A nanobody against the sensor histidine kinase TmoS

The binder covered a surface of TmoS, a sensor histidine kinase from Candidatus Brocadiales, where helices and neighboring loops presented a mixture of hydrophobic, polar and charged side chains. All complexes described here were modeled, and all binding outcomes were predicted from them rather than measured.

The target sequence, possibly a single domain, was: MSKKIMIIEDDQSFHDLYTELLEDTDYKITCTYDGVEAMKKLEEDKPDLIILDMLLDLMAGDTFFRLIRNMPEYVDIPIIVVSGYPEQAYVILKDMDKSLTFLNKTEVCEKLIGKINSRIG

The starting nanobody was: QVQLQESGGGLVQAGGSLRLSCAASGRGVSIHLFGWFRQAPGKEREFVTAIISKRGPLNYADSVKGRFTISRDNAKNTAYLQMNSLKPEDTAVYYCAGFVSFYDSPGGQLDYWGQGTQVTVSS

Structure prediction before any mutation:
Amino acid sequence: MSKKIMIIEDDQSFHDLYTELLEDTDYKITCTYDGVEAMKKLEEDKPDLIILDMLLDLMAGDTFFRLIRNMPEYVDIPIIVVSGYPEQAYVILKDMDKSLTFLNKTEVCEKLIGKINSRIG
Amino acid sequence: QVQLQESGGGLVQAGGSLRLSCAASGRGVSIHLFGWFRQAPGKEREFVTAIISKRGPLNYADSVKGRFTISRDNAKNTAYLQMNSLKPEDTAVYYCAGFVSFYDSPGGQLDYWGQGTQVTVSS
Repeated sequence: MSKKIMIIEDDQSFHDLYTELLEDTDYKITCTYDGVEAMKKLEEDKPDLIILDMLLDLMAGDTFFRLIRNMPEYVDIPIIVVSGYPEQAYVILKDMDKSLTFLNKTEVCEKLIGKINSRIG
Repeated sequence: QVQLQESGGGLVQAGGSLRLSCAASGRGVSIHLFGWFRQAPGKEREFVTAIISKRGPLNYADSVKGRFTISRDNAKNTAYLQMNSLKPEDTAVYYCAGFVSFYDSPGGQLDYWGQGTQVTVSS
């Protein structure tokens, strides 16, 4: 059974990048464009991993993350946070989950698949 | 600083209704998301529902769908949970959470929780 990845990103060109990077894998991809859509998709089809693009805006990323951390049915889903400023995202989110994986957007092509595989592969 | 206060809990017979309120006191910080959670004795706290500013309600827990409705009054900085067709299984302490975006309160407190209000549904 193929593992499922949910991508939360408001920019279509980044969705295209993630989809291209993952096309040679057996992972099933669900694309979502904001936290409201992501919440609905979580209920319909729970993913094995979430890619959360913090560059979106703070309404989508940070609020979604904080809500999920208070929902037992979803709290254990591994999350990879992608940001152009990963140190800033780390400062904001570090106290909420020490096990978060942070990637700079410039590192995605090189490192994303390896990080996914280490968490769910 | 913001504080959250729940009200409206109590004892009600199965099939009855209650309306919970969660009032956020304090000025200068807008609650981006109000959430309702509940915890029955001996169980983990569970998500009930949430409502985001001007986007409306998010998900409802399967156990309350069609019976519970969340709403908010932004002028009063208050969220409401209308609970209809109550069942004994709804017995719990109900907690309100208020989440502020870090962009609206950089360096400040982002997550607020009320003290909880008891809801008891008798058969």

Numbering is sequential along each chain, not by an antibody scheme. Mutations were always in the binder, whose three binding loops are called CDR1, CDR2 and CDR3. Each candidate was built from and compared with the reference, the best design so far.

The first candidate was L33F/N59R/S101D. L33 in CDR1 had rested on target T63, N59 in CDR2 had hydrogen-bonded to target E43 and the M39 backbone, and S101 in CDR3 had grazed target D62 and R66. The prediction marked the combination as strongly affinity-reducing, and it was dropped. No reliable binding pose emerged, and the three effects could not be separated.

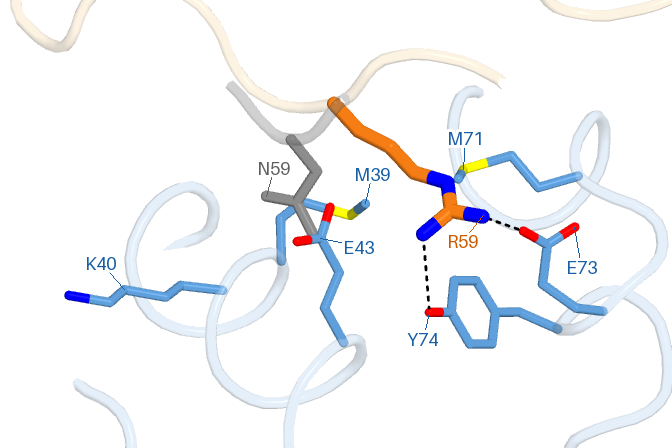
N59R is shown near target M39, K40 and E43, with the old side chain gray, the new one orange and target residues blue. In every panel, a dashed line is a polar contact in that particular model; the text counts only contacts that most of the models share.

K54R changed a CDR2 lysine that had no steady target contact. Set against the reference, the variant was predicted to bind about equally well and was not kept. Arginine only brushed target D57 and L58, while binder F102 lost its packing against target D62. Exchanging positive side chains at the rim probably mattered little.

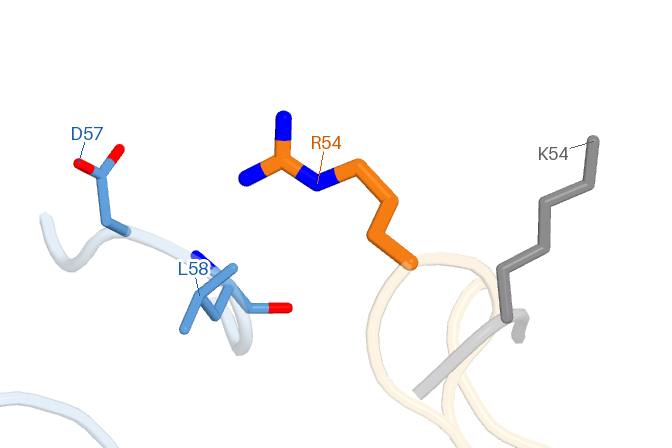
K54R is shown with target D57 and L58.

S101K replaced the serine lying lightly against target D62 and R66. In the model it seemed to hurt binding badly, and the reference stood. No dependable pose was found. Although lysine might have paired with the aspartate, its length and the nearby arginine's positive charge may have made it a poor fit.

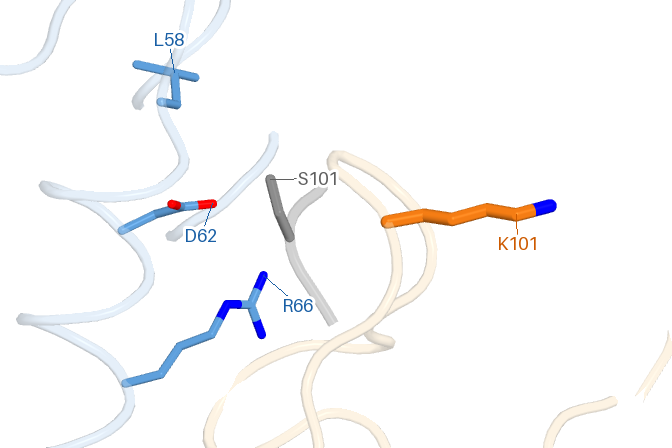
S101K is shown with target L58, D62 and R66.

D111V replaced the CDR3 aspartate that formed a salt bridge with target R66. This candidate was predicted to bind far more loosely and was discarded. It could not be placed confidently on the target. Valine cannot balance an arginine's charge, so the lost pairing was a likely cause.

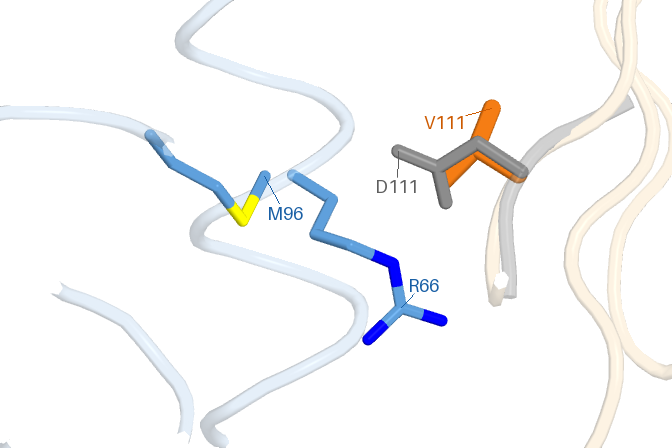
D111V is overlaid on the earlier design's pose, beside target R66 and M96.

F102P altered a CDR3 residue that packed against target M54, D62 and I92 and hydrogen-bonded to that aspartate through its backbone. According to the prediction, the variant bound worse, so phenylalanine stayed. Proline still touched target D62 and I92 but lost M54 and the hydrogen bond, and binder L110 stopped packing on target R66. Proline's smaller surface and missing backbone NH could both have contributed.

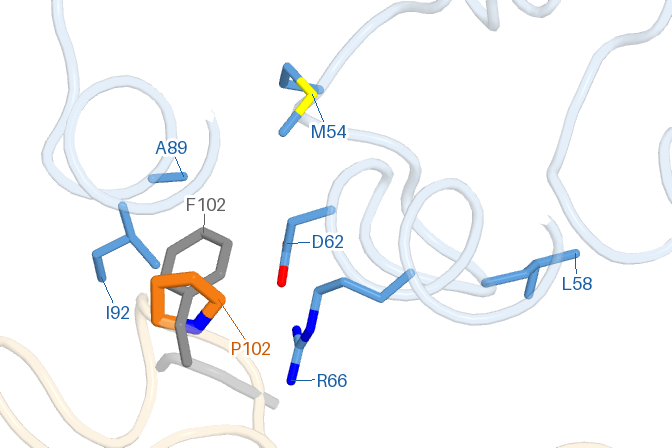
F102P is shown with target M54, D62, R66 and I92.

R55Y changed a CDR2 arginine that lay against target V36. The computed verdict was affinity-enhancing, and this candidate became the reference. Tyrosine reached both V36 and L58 of the target, suggesting that a ring suited this hydrophobic patch better than a charge. Binder H32 also gained packing on target A60, while L33 and F102 lost theirs on target T63 and D62, respectively.

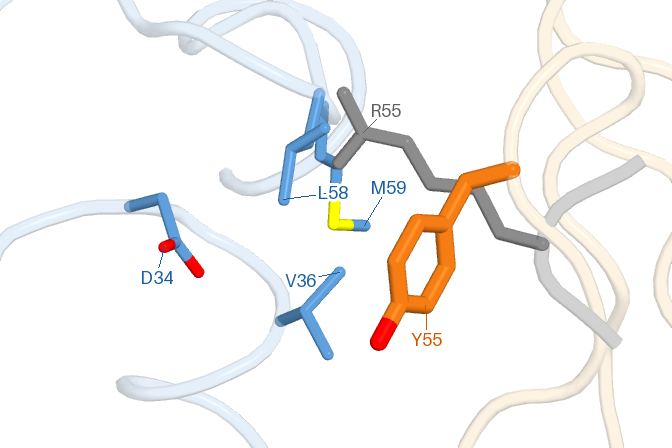
R55Y is shown with target D34, V36, L58 and M59.

I52W enlarged a CDR2 side chain resting on target M59. Compared with the reference, it was a weaker predicted binder and was set aside. Tryptophan touched target F64 instead, and binder L33 and L58 also lost target M59. Its bulk probably disturbed the cluster around that methionine, despite new contacts elsewhere with target T63 and M96.

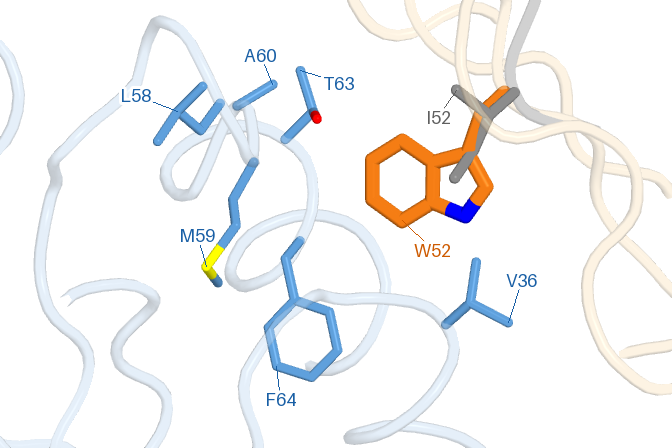
I52W is shown with target M59, T63 and F64.

G56V added a side chain at a CDR2 position without steady target contact. It appeared to help modeled binding and was carried forward. Valine settled against target V36, while Y55 lost its packing on target V36 and L58, and L33 left target M59. A compact hydrophobic group may have covered V36 more effectively from here.

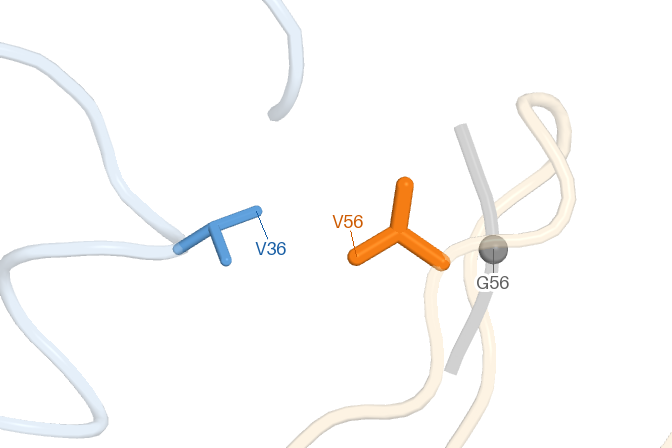
G56V is shown with target V36.

S101A/F102P/Y103L changed three consecutive CDR3 residues. By now S101 and the F102 backbone hydrogen-bonded to target D62, the F102 ring touched target Q88 and I92, and Y103 lay on target L55. Binding was predicted to be looser, and the reference was retained. Alanine and leucine made no steady contacts, and proline only packed against target D62 and I92. Losing both bonds, plus one from binder H32 to the target A60 backbone, plausibly hurt, though no single mutation could be blamed.

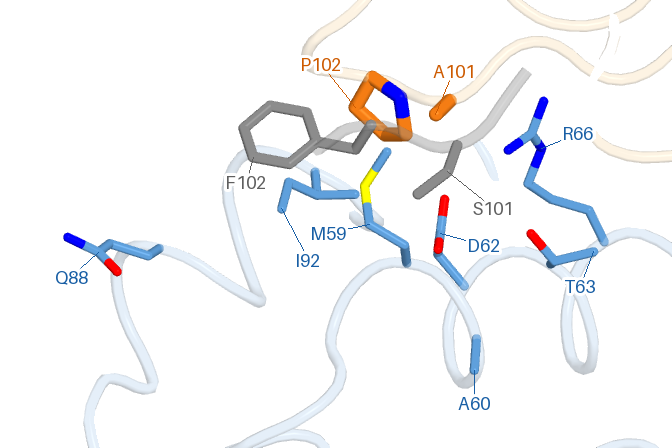
F102P and S101A are shown with target D62, Q88 and I92.

L33V/K54R/Y103F involved all three loops. L33 had contacted target L67, K54 had skimmed target L58, and Y103 had touched target L55. The prediction had this variant binding better, and it became the reference. V33 made only light contacts, R54 packed against target L58, and F103 nestled among target M54, L55, Y85 and Y90. Binder F102 traded target Q88 and I92 for D62 and Y90, and binder L58 gained target M39. Removing the tyrosine hydroxyl may have eased the ring into a hydrophobic pocket, but the credit belonged to the three mutations together.

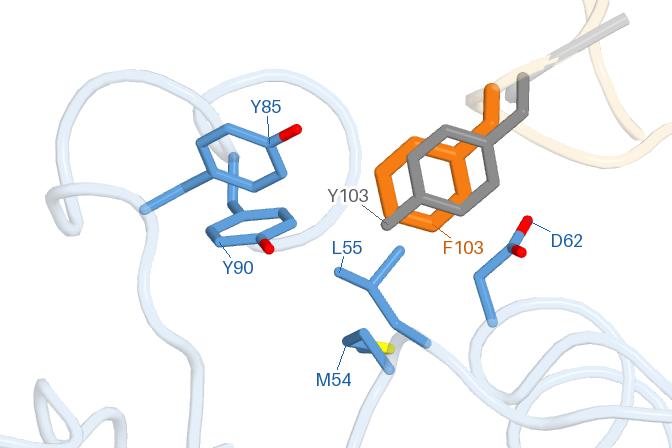
Y103F is shown with target M54, L55, Y85 and Y90.

F102Y/F103L/D111E came next. F102 had packed against target D62, A89, Y90 and L93, F103 had occupied its pocket, and D111 had paired with target R66. The set was computed to be affinity-reducing and was not adopted. Glutamate preserved the salt bridge, and Y102 kept its backbone bond while shifting toward target M54, Q88 and I92. L103 scarcely reached target L55, and binder V100 lost its backbone bond to target R66. The vacated pocket was one possible cause among several.

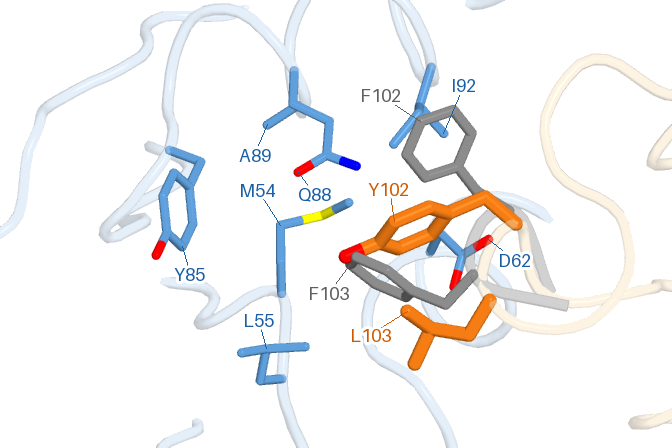
F102Y and F103L are shown with target M54, L55, D62 and I92.

F103S by itself replaced the ring lying among target M54, L55, Y85 and Y90. Against the reference, it was a weaker binder in the model, so F103 remained. Serine made no lasting contact, and binder S101 lost its hydrogen bond to target D62. A small polar side chain apparently could not stand in for the ring's broad hydrophobic surface.

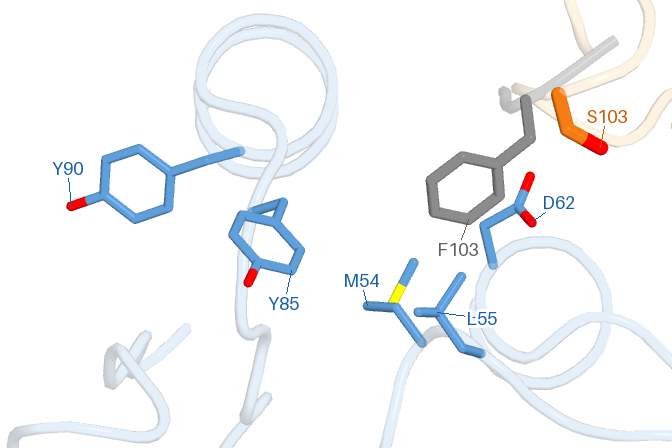
F103S is shown with target M54, L55, Y85 and Y90.

F99N replaced a CDR3 ring spanning target T63, R66 and L67 along one helix. It seemed to damage predicted binding severely and was rejected. The model gave no trustworthy pose, so new contacts could not be assigned. Asparagine was presumably too small and polar to cover that helix face.

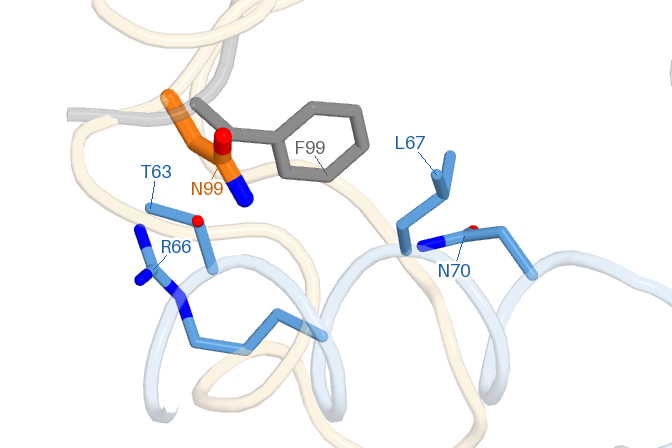
F99N is overlaid on the earlier design's pose, beside target T63, R66, L67 and N70.

N59L changed the asparagine that packed against target M39 and hydrogen-bonded to its backbone. The candidate was expected to bind much more loosely, leaving the reference unchanged. Leucine kept the packing but could not make the bond, and binder F103 lost target M54 and Y85. Similar size without the polar amide appeared insufficient.

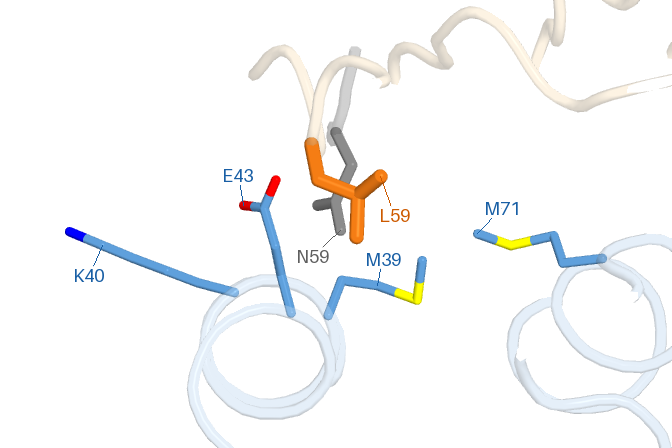
N59L is shown with target M39, K40, E43 and M71.

V56Y enlarged the valine sitting on target V36. According to the prediction, it bound far worse, and valine was kept. Tyrosine lost that contact and only grazed target L58, while binder F102 exchanged target Y90 for I92. Since valine had also beaten glycine, the site probably favored a modest hydrophobic group.

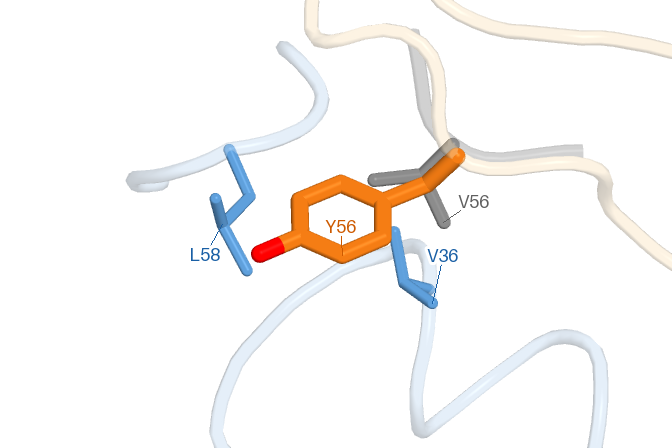
V56Y is shown with target V36 and L58.

N59H put a polar ring in place of the asparagine bonded to the target M39 backbone. The prediction classed it as strongly affinity-reducing, and it was dropped. Histidine packed against target M39 and E43 without making that bond, and contacts with target A60, Y90 and L93 were lost elsewhere. As with leucine, the result suggested that asparagine's hydrogen-bond geometry mattered more than packing alone.

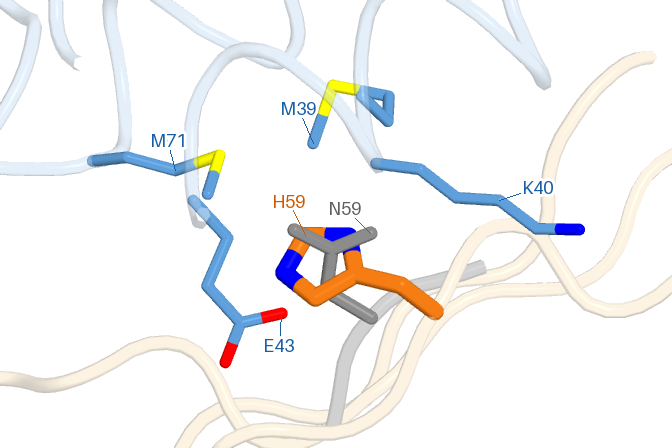
N59H is shown with target M39, K40, E43 and M71.

The best design overall carried L33V/K54R/R55Y/G56V/Y103F. It had a confidently modeled interface and was predicted to bind far better than the starting nanobody.

Its sequence was: QVQLQESGGGLVQAGGSLRLSCAASGRGVSIHVFGWFRQAPGKEREFVTAIISRYVPLNYADSVKGRFTISRDNAKNTAYLQMNSLKPEDTAVYYCAGFVSFFDSPGGQLDYWGQGTQVTVSS

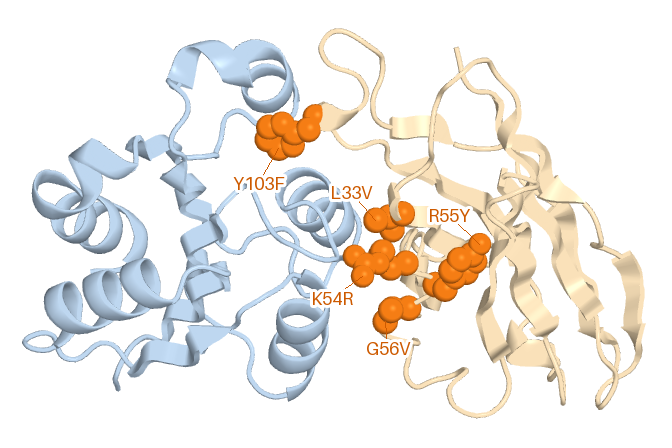
The final complex is shown with the target pale blue, the binder pale orange and side chains differing from the start as orange spheres.

In CDR3, the predictions favored aromatic packing supported by specific polar contacts. F99 covered target T63, R66 and L67, F102 lay against target A89, Y90 and L93, and F103 filled the pocket of target M54, L55, Y85 and Y90. A small serine at 101 and the backbone at 102 bonded to target D62, while an acidic residue at 111 paired with target R66. In CDR2, they favored asparagine at 59 for the target M39 backbone, and compact hydrophobic residues at 52 and 56 for target M59 and V36. Tyrosine was preferred to arginine at 55, although its contacts did not persist. Binder H32 and framework residues F37, R45, F47, K65 and W113 also contacted the target but were never varied.

The predictions argued against bulky rings at 52 and 56, lysine at 101, proline at 102, small polar replacements for F99 or F103, removing the charge at 111, and giving up the hydrogen bond at 59.